The binder covered a patch of loops and helical segments on the DUF2442 domain-containing protein, where aromatic side chains lay alongside several acidic ones. All structures and binding outcomes described here came from computational prediction, and none was measured.

Target sequence: MYLAIMNVKPLIDYQLLLTFENGEKRIFDMKPYLDKGIFKELKDEKKFKSVRVSFDSIEWCNQADIDPEVLYEKSVKYSLQ

Starting antibody Fv: VH: QVQLQESGPGLVKPSETLSLTCTVSGFSGSIHIIHWVRQAPGKGLEWLGVINLNGRKIYNTPFTSRLTISVDTSKNQFSLKLSSVTAADTAVYYCARSIAGILYHWGQGTLVTVSS VL: EIVLTQSPDFQSVTPKEKVTITCRASQSIMSALHWYQQKPDQSPKLLIKHASTLMSGIPSRFSGSGSGTDFTLTINSLEAEDAATYYCQQTVAGPRTFGQGTKLEIK

A model of the two together, with the target as the first chain:
């Protein structure tokens, strides 16, 4: 199911807090991606923290982005408190 | 069923501005992300840029000085203007709607010829 | 910029044969590679997304595989209607880029 990203917040340890258009919040771990292509640059903490919502997904200052379906399918539910 | 239709003049003189419109219909949601892609005769696809309903846009680097992409949200119309055209700008111009950058819906394309 | 290089540029093919088209990316794009078919005088049509996910209504003779930098589109038993130009496209980086295209013609 396709859900656009409405908000992104970078967290410690290369994690992202994502808010999807249905209101759901999930945690996505970037560490498995940091040795791949353009994402290697995101090991730099300043670049990692540049993430923002862009169109229907997210984008970093180096123009890397990730498909919202991947973000949803590979994230875990953020519960709460 | 999302439908896209490009329109504009088929012939443009060198040094003038090419101007096209893309009308999007058959969509019930509020998110439209529209790309412009062109294809010179016998050549491959060339991505020109993208725009959303908020007017946020990104251009392909070679076109940043000549290309303007815009939107009129009251009409669901997207526009492309390419200034200072030459014969190298002769192409079929497509608009296409994306989801996650993937081009699911394409217009039928409109040929623009740049000739004296 | 991520460059996509397709191979071959052109192939003359016989119906019922297996056809393989490759796309190579200049750096890893993981599985963010998509295939389009463009028949003569038509708009491109999305065939496969995310390297291997076949779009609804596309015949099962089409398949995609690969990840990282090397990707393959396969037509297992070519039909005459499959004569077209095929393009790969990446969506991992801002400027979307296409491969140069692979044209298939029927012998």
């Amino acid at each position: 199911m396709y859900l656009a990203i409405m908000n992104v917040k970078p967290l410690i340890d290369y994690q992202l807090l994502l808010t999807f258009e249905n209101g759901e919040k999930r945690i996505f771990d970037m560490k498995p991606y940091l040795d791949k292509g353009i994402f290697k640059e995101l090991k730099d903490e300043k670049k990692f923290k540049s993430v923002r919502v862009s169109f229907d997904s997210i984008e970093w200052c180096n123009q890397a982005d990730i498909d919202p379906e991947v973000l949803y399918e590979k994230s875990v539910k953020y519960s709460l408190q | 069923q999302v439908q896209l239709q490009e329109s504009g003049p088929g012939l443009v003189k060198p040094s003038e501005t090419l101007s096209l419109t893309c009308t999007v219909s058959g969509f019930s949601g509020s998110i439209h992300i529209i790309h412009w892609v062109r294809q010179a005769p016998g050549k491959g696809l060339e991505w020109l840029g993208v725009i959303n309903l908020n007017g946020r846009k990104i251009y392909n680097t070679p076109f940043t000085s000549r290309l303007t992409i815009s939107v009129d949200t009251s009409k669901n119309q997207f526009s492309l203007k390419l200034s200072s055209v030459t014969a190298a700008d002769t192409a079929v111009y497509y608009c296409a709607r994306s989801i996650a950058g993937i081009l699911y819906h394409w217009g039928q394309g409109t040929l623009v010829t740049v000739s004296s | 910029e991520i460059v996509l290089t397709q191979s071959p540029d052109f192939q003359s093919v016989t119906p019922k044969e297996k056809v393989t088209i490759t796309c190579r990316a200049s750096q890893s794009i993981m599985s963010a590679l998509h295939w389009y078919q463009q028949k003569p005088d038509q708009s491109p049509k999305l065939l496969i997304k995310h390297a291997s996910t076949l779009m609804s209504g596309i015949p099962s003779r089409f398949s995609g595989s690969g990840s990282g930098t090397d990707f393959t589109l396969t037509i297992n038993s070519l039909e005459a209607e499959d004569a077209a130009t095929y393009y790969c496209q990446q969506t991992v980086a801002g400027p979307r880029t296409f491969g140069q295209g692979t044209k298939l013609e029927i012998k």

Binder residues carry the prefix HC (heavy chain) or LC (light chain), and unprefixed residues belong to the target. Numbering is sequential along each chain and follows no antibody scheme.

At the start, HC CDR1 and CDR2 surrounded Phe55, while HC CDR3 reached Tyr2, Asp56 and Pro68. The LC covered Tyr33, Lys36 and Phe39 and made polar contacts with Asp65, Asp67 and Glu69. Each candidate was built on and compared with the baseline, the best design up to that point.

## Candidate 1

HC p.Ile33Arg + HC p.Arg56Leu scored far below the baseline, and no reliable complex emerged. HC Ile33 had rested against Phe55 and Asp56, while HC Arg56 had touched Phe55 and bonded to Ser54 and Glu59. A long, charged side chain may have fitted poorly in place of the isoleucine, but the two effects could not be separated.

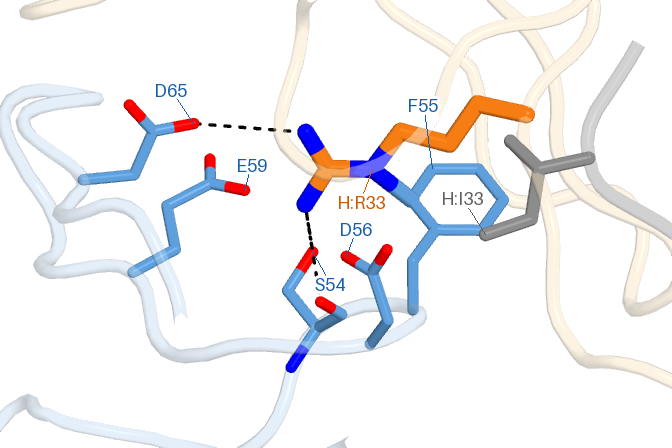
HC p.Ile33Arg is shown with the old side chain in gray, the new one in orange and target residues, including Phe55 and Asp56, in blue. Only one of the repeated predictions is pictured each time, with dashes for its possible hydrogen bonds; the discussion ignores those that don't recur across predictions.

## Candidate 2

HC p.Arg56Gln scored level with the baseline and was not kept. Glutamine gave up the hydrogen bond to Ser54 and the salt bridge with Glu59, and only grazed Phe55. Those polar CDR2 contacts apparently contributed little overall.

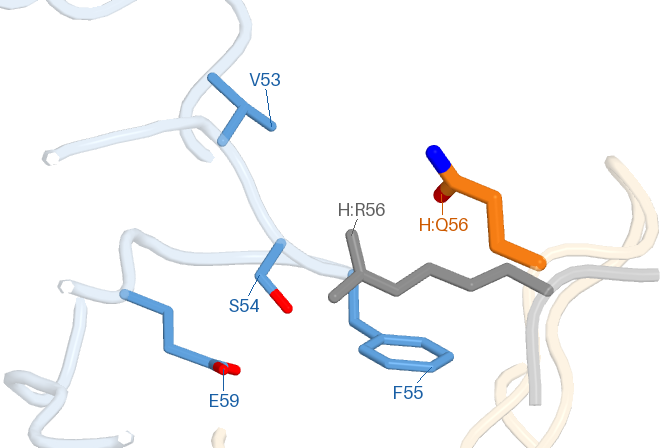
HC p.Arg56Gln is shown with Ser54, Phe55 and Glu59.

## Candidate 3

LC p.Arg96Tyr left predicted binding about unchanged, so the baseline stood. In this CDR3 position, a salt bridge with Asp65 became a hydrogen bond, suggesting that a neutral donor could serve as well as a charged one.

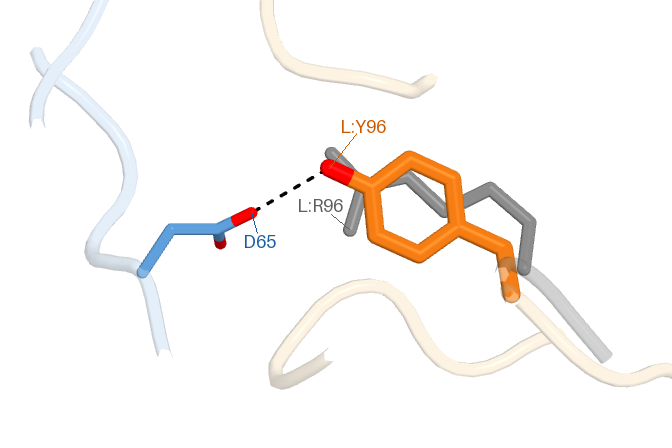
LC p.Arg96Tyr appears beside Asp65.

## Candidate 4

HC p.Gly101Arg scored far above the baseline and was carried forward. The CDR3 glycine had made no steady contact. Arginine formed salt bridges with Asp56 and Asp65, hydrogen-bonded to the backbone of Ser54 and Ile58, and lay against Ser57. Its charged, branched tip probably suited this cluster of oxygen atoms. Elsewhere, HC Ala100 gained contact with Tyr2 and Glu69, and HC Arg56 exchanged its Ser54 and Glu59 bonds for one to the Val53 backbone.

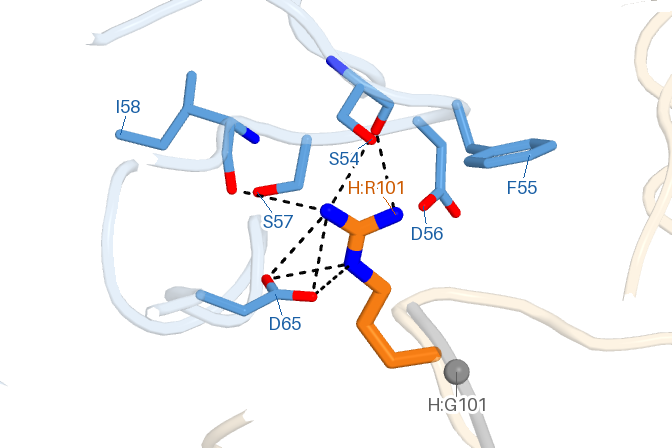
HC p.Gly101Arg is shown among Ser54, Asp56, Ser57, Ile58 and Asp65.

## Candidate 5

With HC p.Ile33Asn, the antibody was predicted to bind far worse. This CDR1 position still touched Phe55 but no longer Asp56, and HC Ala100 lost contact with Glu69. A polar amide was probably a poor replacement for hydrocarbon beside the phenyl ring.

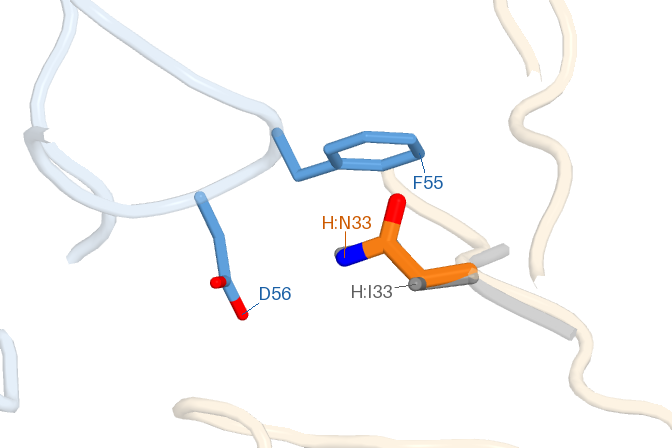
HC p.Ile33Asn appears with Phe55 and Asp56.

## Candidate 6

LC p.Met30Tyr fell far below the baseline, and the antibody could not be placed with confidence. The CDR1 methionine had nestled against Tyr33, Lys36 and Phe39. Tyrosine added a rigid ring and a hydroxyl, and this candidate alone could not show which was at fault.

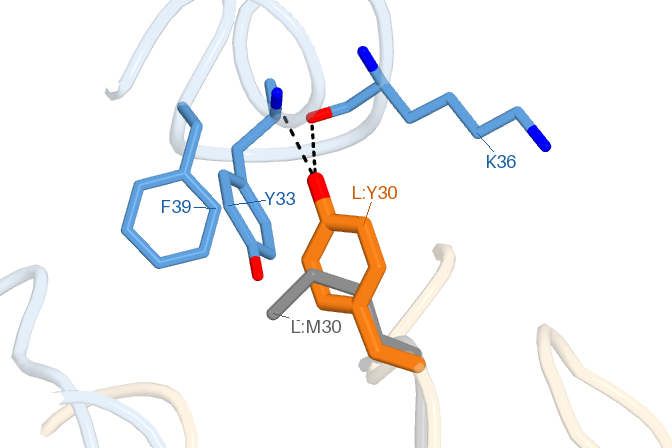
LC p.Met30Tyr is shown with Tyr33, Lys36 and Phe39.

## Candidate 7

HC p.Ile33Phe scored below the baseline. Phenylalanine retained contact with Phe55 and Asp56, although HC Arg56 lost its bond to the Val53 backbone. Hydrophobicity alone seemed insufficient here, with the compact shape of isoleucine probably mattering too.

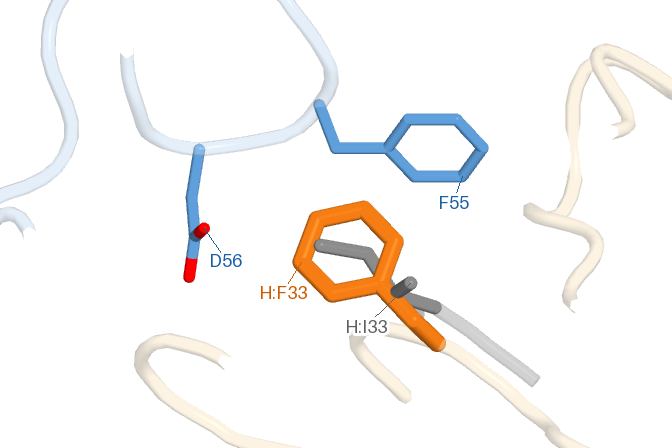
HC p.Ile33Phe appears beside Phe55 and Asp56.

## Candidate 8

HC p.Ala100Gly was predicted to bind better and became the baseline. Glycine kept the backbone hydrogen bond to Asp56 but shed the contacts with Tyr2, Pro68 and Glu69. HC Arg101 also lost its hold on Ser57 and Ile58, as did HC Arg56 on Val53. These losses did not explain the gain, though glycine may have eased backbone strain in CDR3.

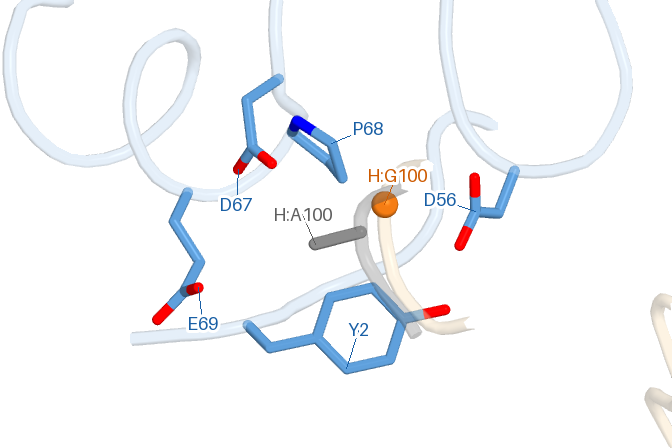
HC p.Ala100Gly is shown with Tyr2, Asp56, Pro68 and Glu69.

## Candidate 9

LC p.Met30Phe roughly matched the baseline and was not adopted. Like methionine, phenylalanine lay against Tyr33, Lys36 and Phe39. Since a ring was tolerated, the earlier penalty for tyrosine probably came from its hydroxyl, although the baseline had changed in between.

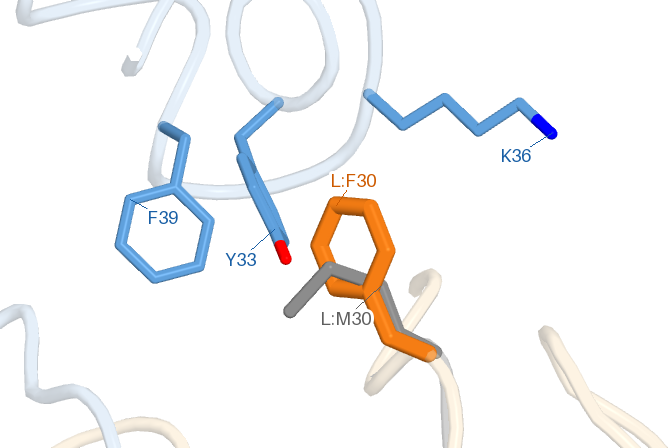
LC p.Met30Phe appears among Tyr33, Lys36 and Phe39.

## Candidate 10

HC p.Arg56Gln + LC p.Gly94Trp scored above the baseline, and both substitutions were kept. HC Gln56 stayed against Phe55 while removing a positive charge near the target's Arg52. In CDR3, LC Trp94 preserved the backbone bond to Gln63 and added packing against Glu59, Gln63 and Asp65. HC Arg101 regained Ser57 and Ile58 and reached Asp67, while LC Ala93 loosened from Ile38.

Either reduced repulsion or added packing could have helped. The glutamine had been neutral alone, but on an earlier baseline, so neither substitution could take the credit.

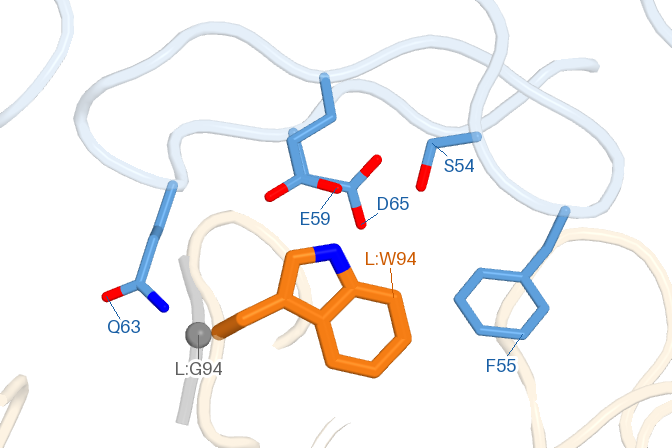
LC p.Gly94Trp is shown with Glu59, Gln63 and Asp65.

## Candidate 11

HC p.Gly100Gln + LC p.Val92Pro was predicted to bind far worse and gave no dependable structure. LC Val92 had touched Phe39 and shared a backbone hydrogen bond with Asp65. Proline, which is rigid and lacks an amide hydrogen, may have disrupted that arrangement. Alternatively, glutamine may have crowded the spot where HC Gly100 bonded to Asp56.

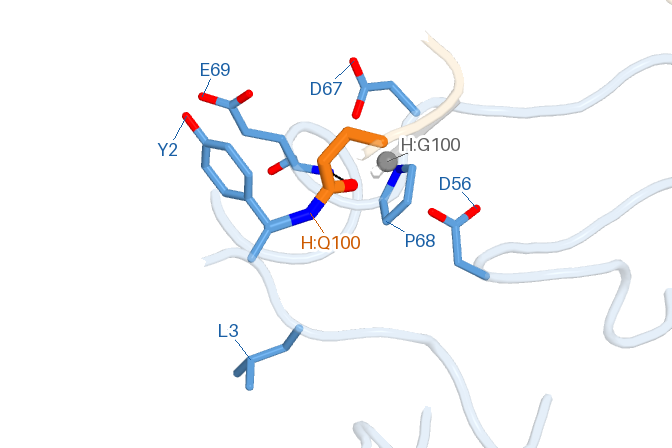
HC p.Gly100Gln appears with Tyr2, Asp56 and Pro68.

## Candidate 12

HC p.Ile58Lys made little difference to predicted binding and was set aside. The CDR2 lysine maintained contact with Phe55 and formed a salt bridge with Glu59, but it also approached Arg52. Attraction and repulsion may have cancelled.

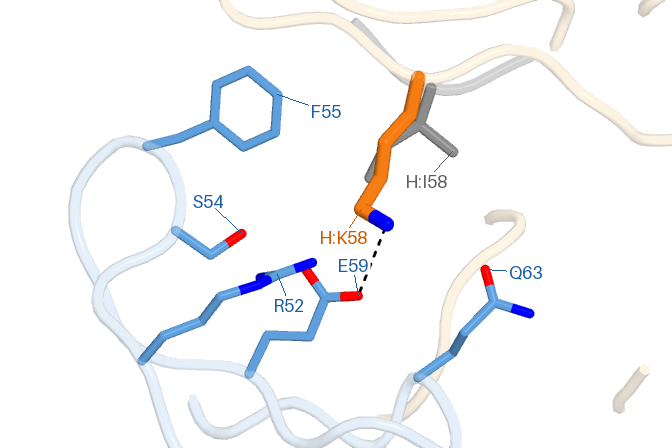
HC p.Ile58Lys is shown with Arg52, Phe55 and Glu59.

## Candidate 13

HC p.Ile99Glu scored on a par with the baseline, which stayed in place. Both side chains touched Tyr2, suggesting that this CDR3 contact did not require a hydrophobic residue. LC Trp94 gained a hydrogen bond to Asp65, while LC His50 lost its contacts with Asp67 and Glu69.

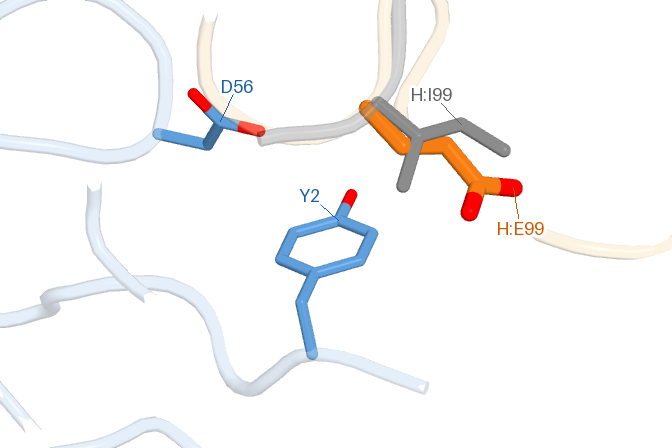
HC p.Ile99Glu appears with Tyr2 and Asp56.

## Candidate 14

With LC p.Trp94Thr, predicted binding was about the same, and tryptophan was retained. Threonine lost the packing against Glu59, Gln63 and Asp65 but kept the backbone bond to Gln63. LC His50 moved its hydrogen bond from Asp67 to Glu69, and the HC Arg101 backbone bonded to Asp67. The large ring thus seemed dispensable.

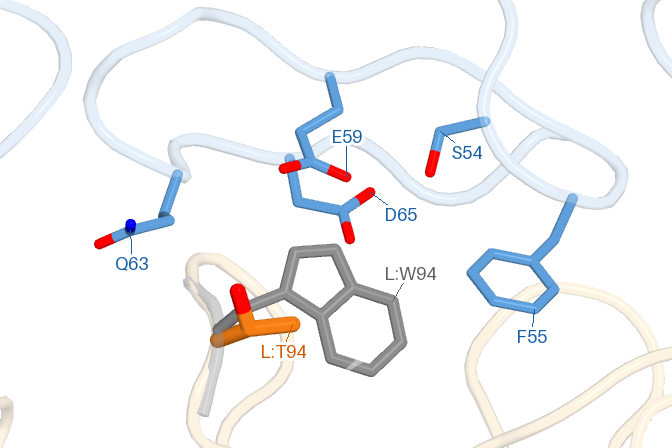
LC p.Trp94Thr is shown beside Glu59, Gln63 and Asp65.

## Candidate 15

HC p.Val50Glu scored below the baseline. This CDR2 position still touched Phe55, and HC Gln56 gained hydrogen bonds to Ser54 and the Phe55 backbone. The cost of placing a carboxylate against a nonpolar ring probably outweighed those additions.

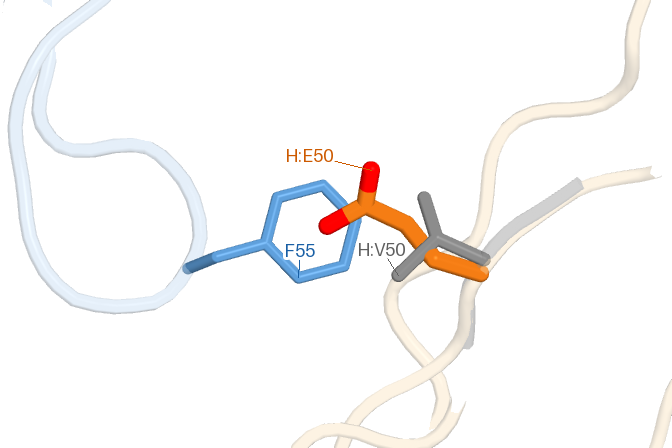
HC p.Val50Glu appears next to Phe55.

## Candidate 16

HC p.Val50Phe + LC p.Ala93Lys scored far below the baseline, leaving the binding arrangement uncertain. HC Val50 had adjoined Phe55, and LC Ala93 in CDR3 had only brushed Ile38, Gln63 and Asp65. Both replacements were much larger, so either might have crowded the interface.

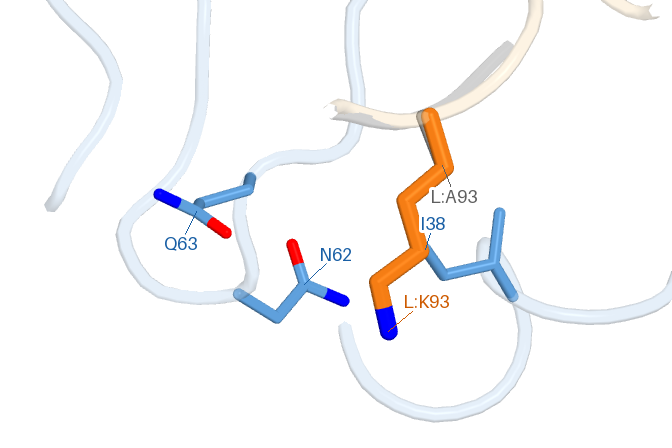
LC p.Ala93Lys is shown with Ile38, Asn62 and Gln63.

## Candidate 17

HC p.Gln56Met + HC p.Arg101Lys was predicted to bind worse. Methionine touched Ser54 as well as Phe55, and the LC Ala93 backbone gained a bond to Asp65. Lysine kept the Asp65 salt bridge and the Ser54 backbone bond but lost the links to Asp56 and Ile58. Its amino group probably could not span the site as arginine had, although that substitution was not tested alone.

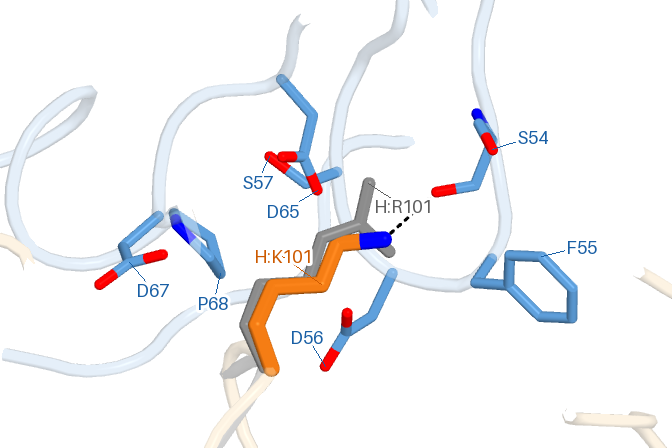
HC p.Arg101Lys appears among Ser54, Asp56, Ser57, Asp65 and Asp67.

## Candidate 18

HC p.Asn52Tyr + HC p.Ile99Thr scored far below the baseline. The CDR2 tyrosine still met Phe55 and the threonine still met Tyr2, but HC Arg101 lost its contacts with Ser54, Ser57 and Ile58. Either substitution may therefore have acted indirectly by unsettling the arginine.

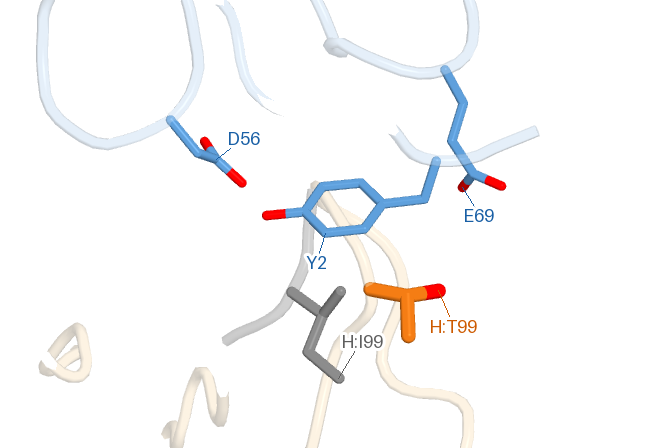
HC p.Ile99Thr is shown with Tyr2, Asp56 and Glu69.

## The resulting design

Candidate 10 was the best overall and was predicted to bind far better than the start. It carried HC p.Arg56Gln + HC p.Ala100Gly + HC p.Gly101Arg + LC p.Gly94Trp, and its interface was modelled with confidence.

Final sequence: VH: QVQLQESGPGLVKPSETLSLTCTVSGFSGSIHIIHWVRQAPGKGLEWLGVINLNGQKIYNTPFTSRLTISVDTSKNQFSLKLSSVTAADTAVYYCARSIGRILYHWGQGTLVTVSS VL: EIVLTQSPDFQSVTPKEKVTITCRASQSIMSALHWYQQKPDQSPKLLIKHASTLMSGIPSRFSGSGSGTDFTLTINSLEAEDAATYYCQQTVAWPRTFGQGTKLEIK

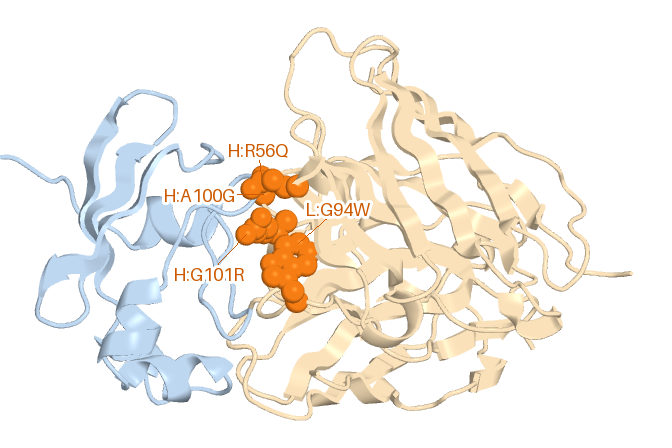
The whole final complex is shown with the target in pale blue, the binder in pale orange and the side chains that differ from the start as orange spheres.

Above all, the predictions favored arginine at HC 101, bridging Asp56 and Asp65 and bonding to the nearby target backbone, with glycine beside it at HC 100. Around Phe55 they favored compact aliphatic residues, namely isoleucine at HC 33 and valine at HC 50. The patch formed by Tyr33, Lys36 and Phe39 suited methionine or phenylalanine at LC 30, and the best design retained backbone bonds from LC 92 and LC 94 to Asp65 and Gln63, respectively. HC 56, HC 58, HC 99, LC 94 and LC 96 each tolerated a quite different side chain.

The predictions disfavored asparagine or phenylalanine at HC 33, an acid at HC 50 and tyrosine at LC 30. On the weaker evidence of paired substitutions, they also argued against lysine at HC 101, arginine at HC 33, proline at LC 92, and added bulk at HC 50, HC 52, HC 100 or LC 93.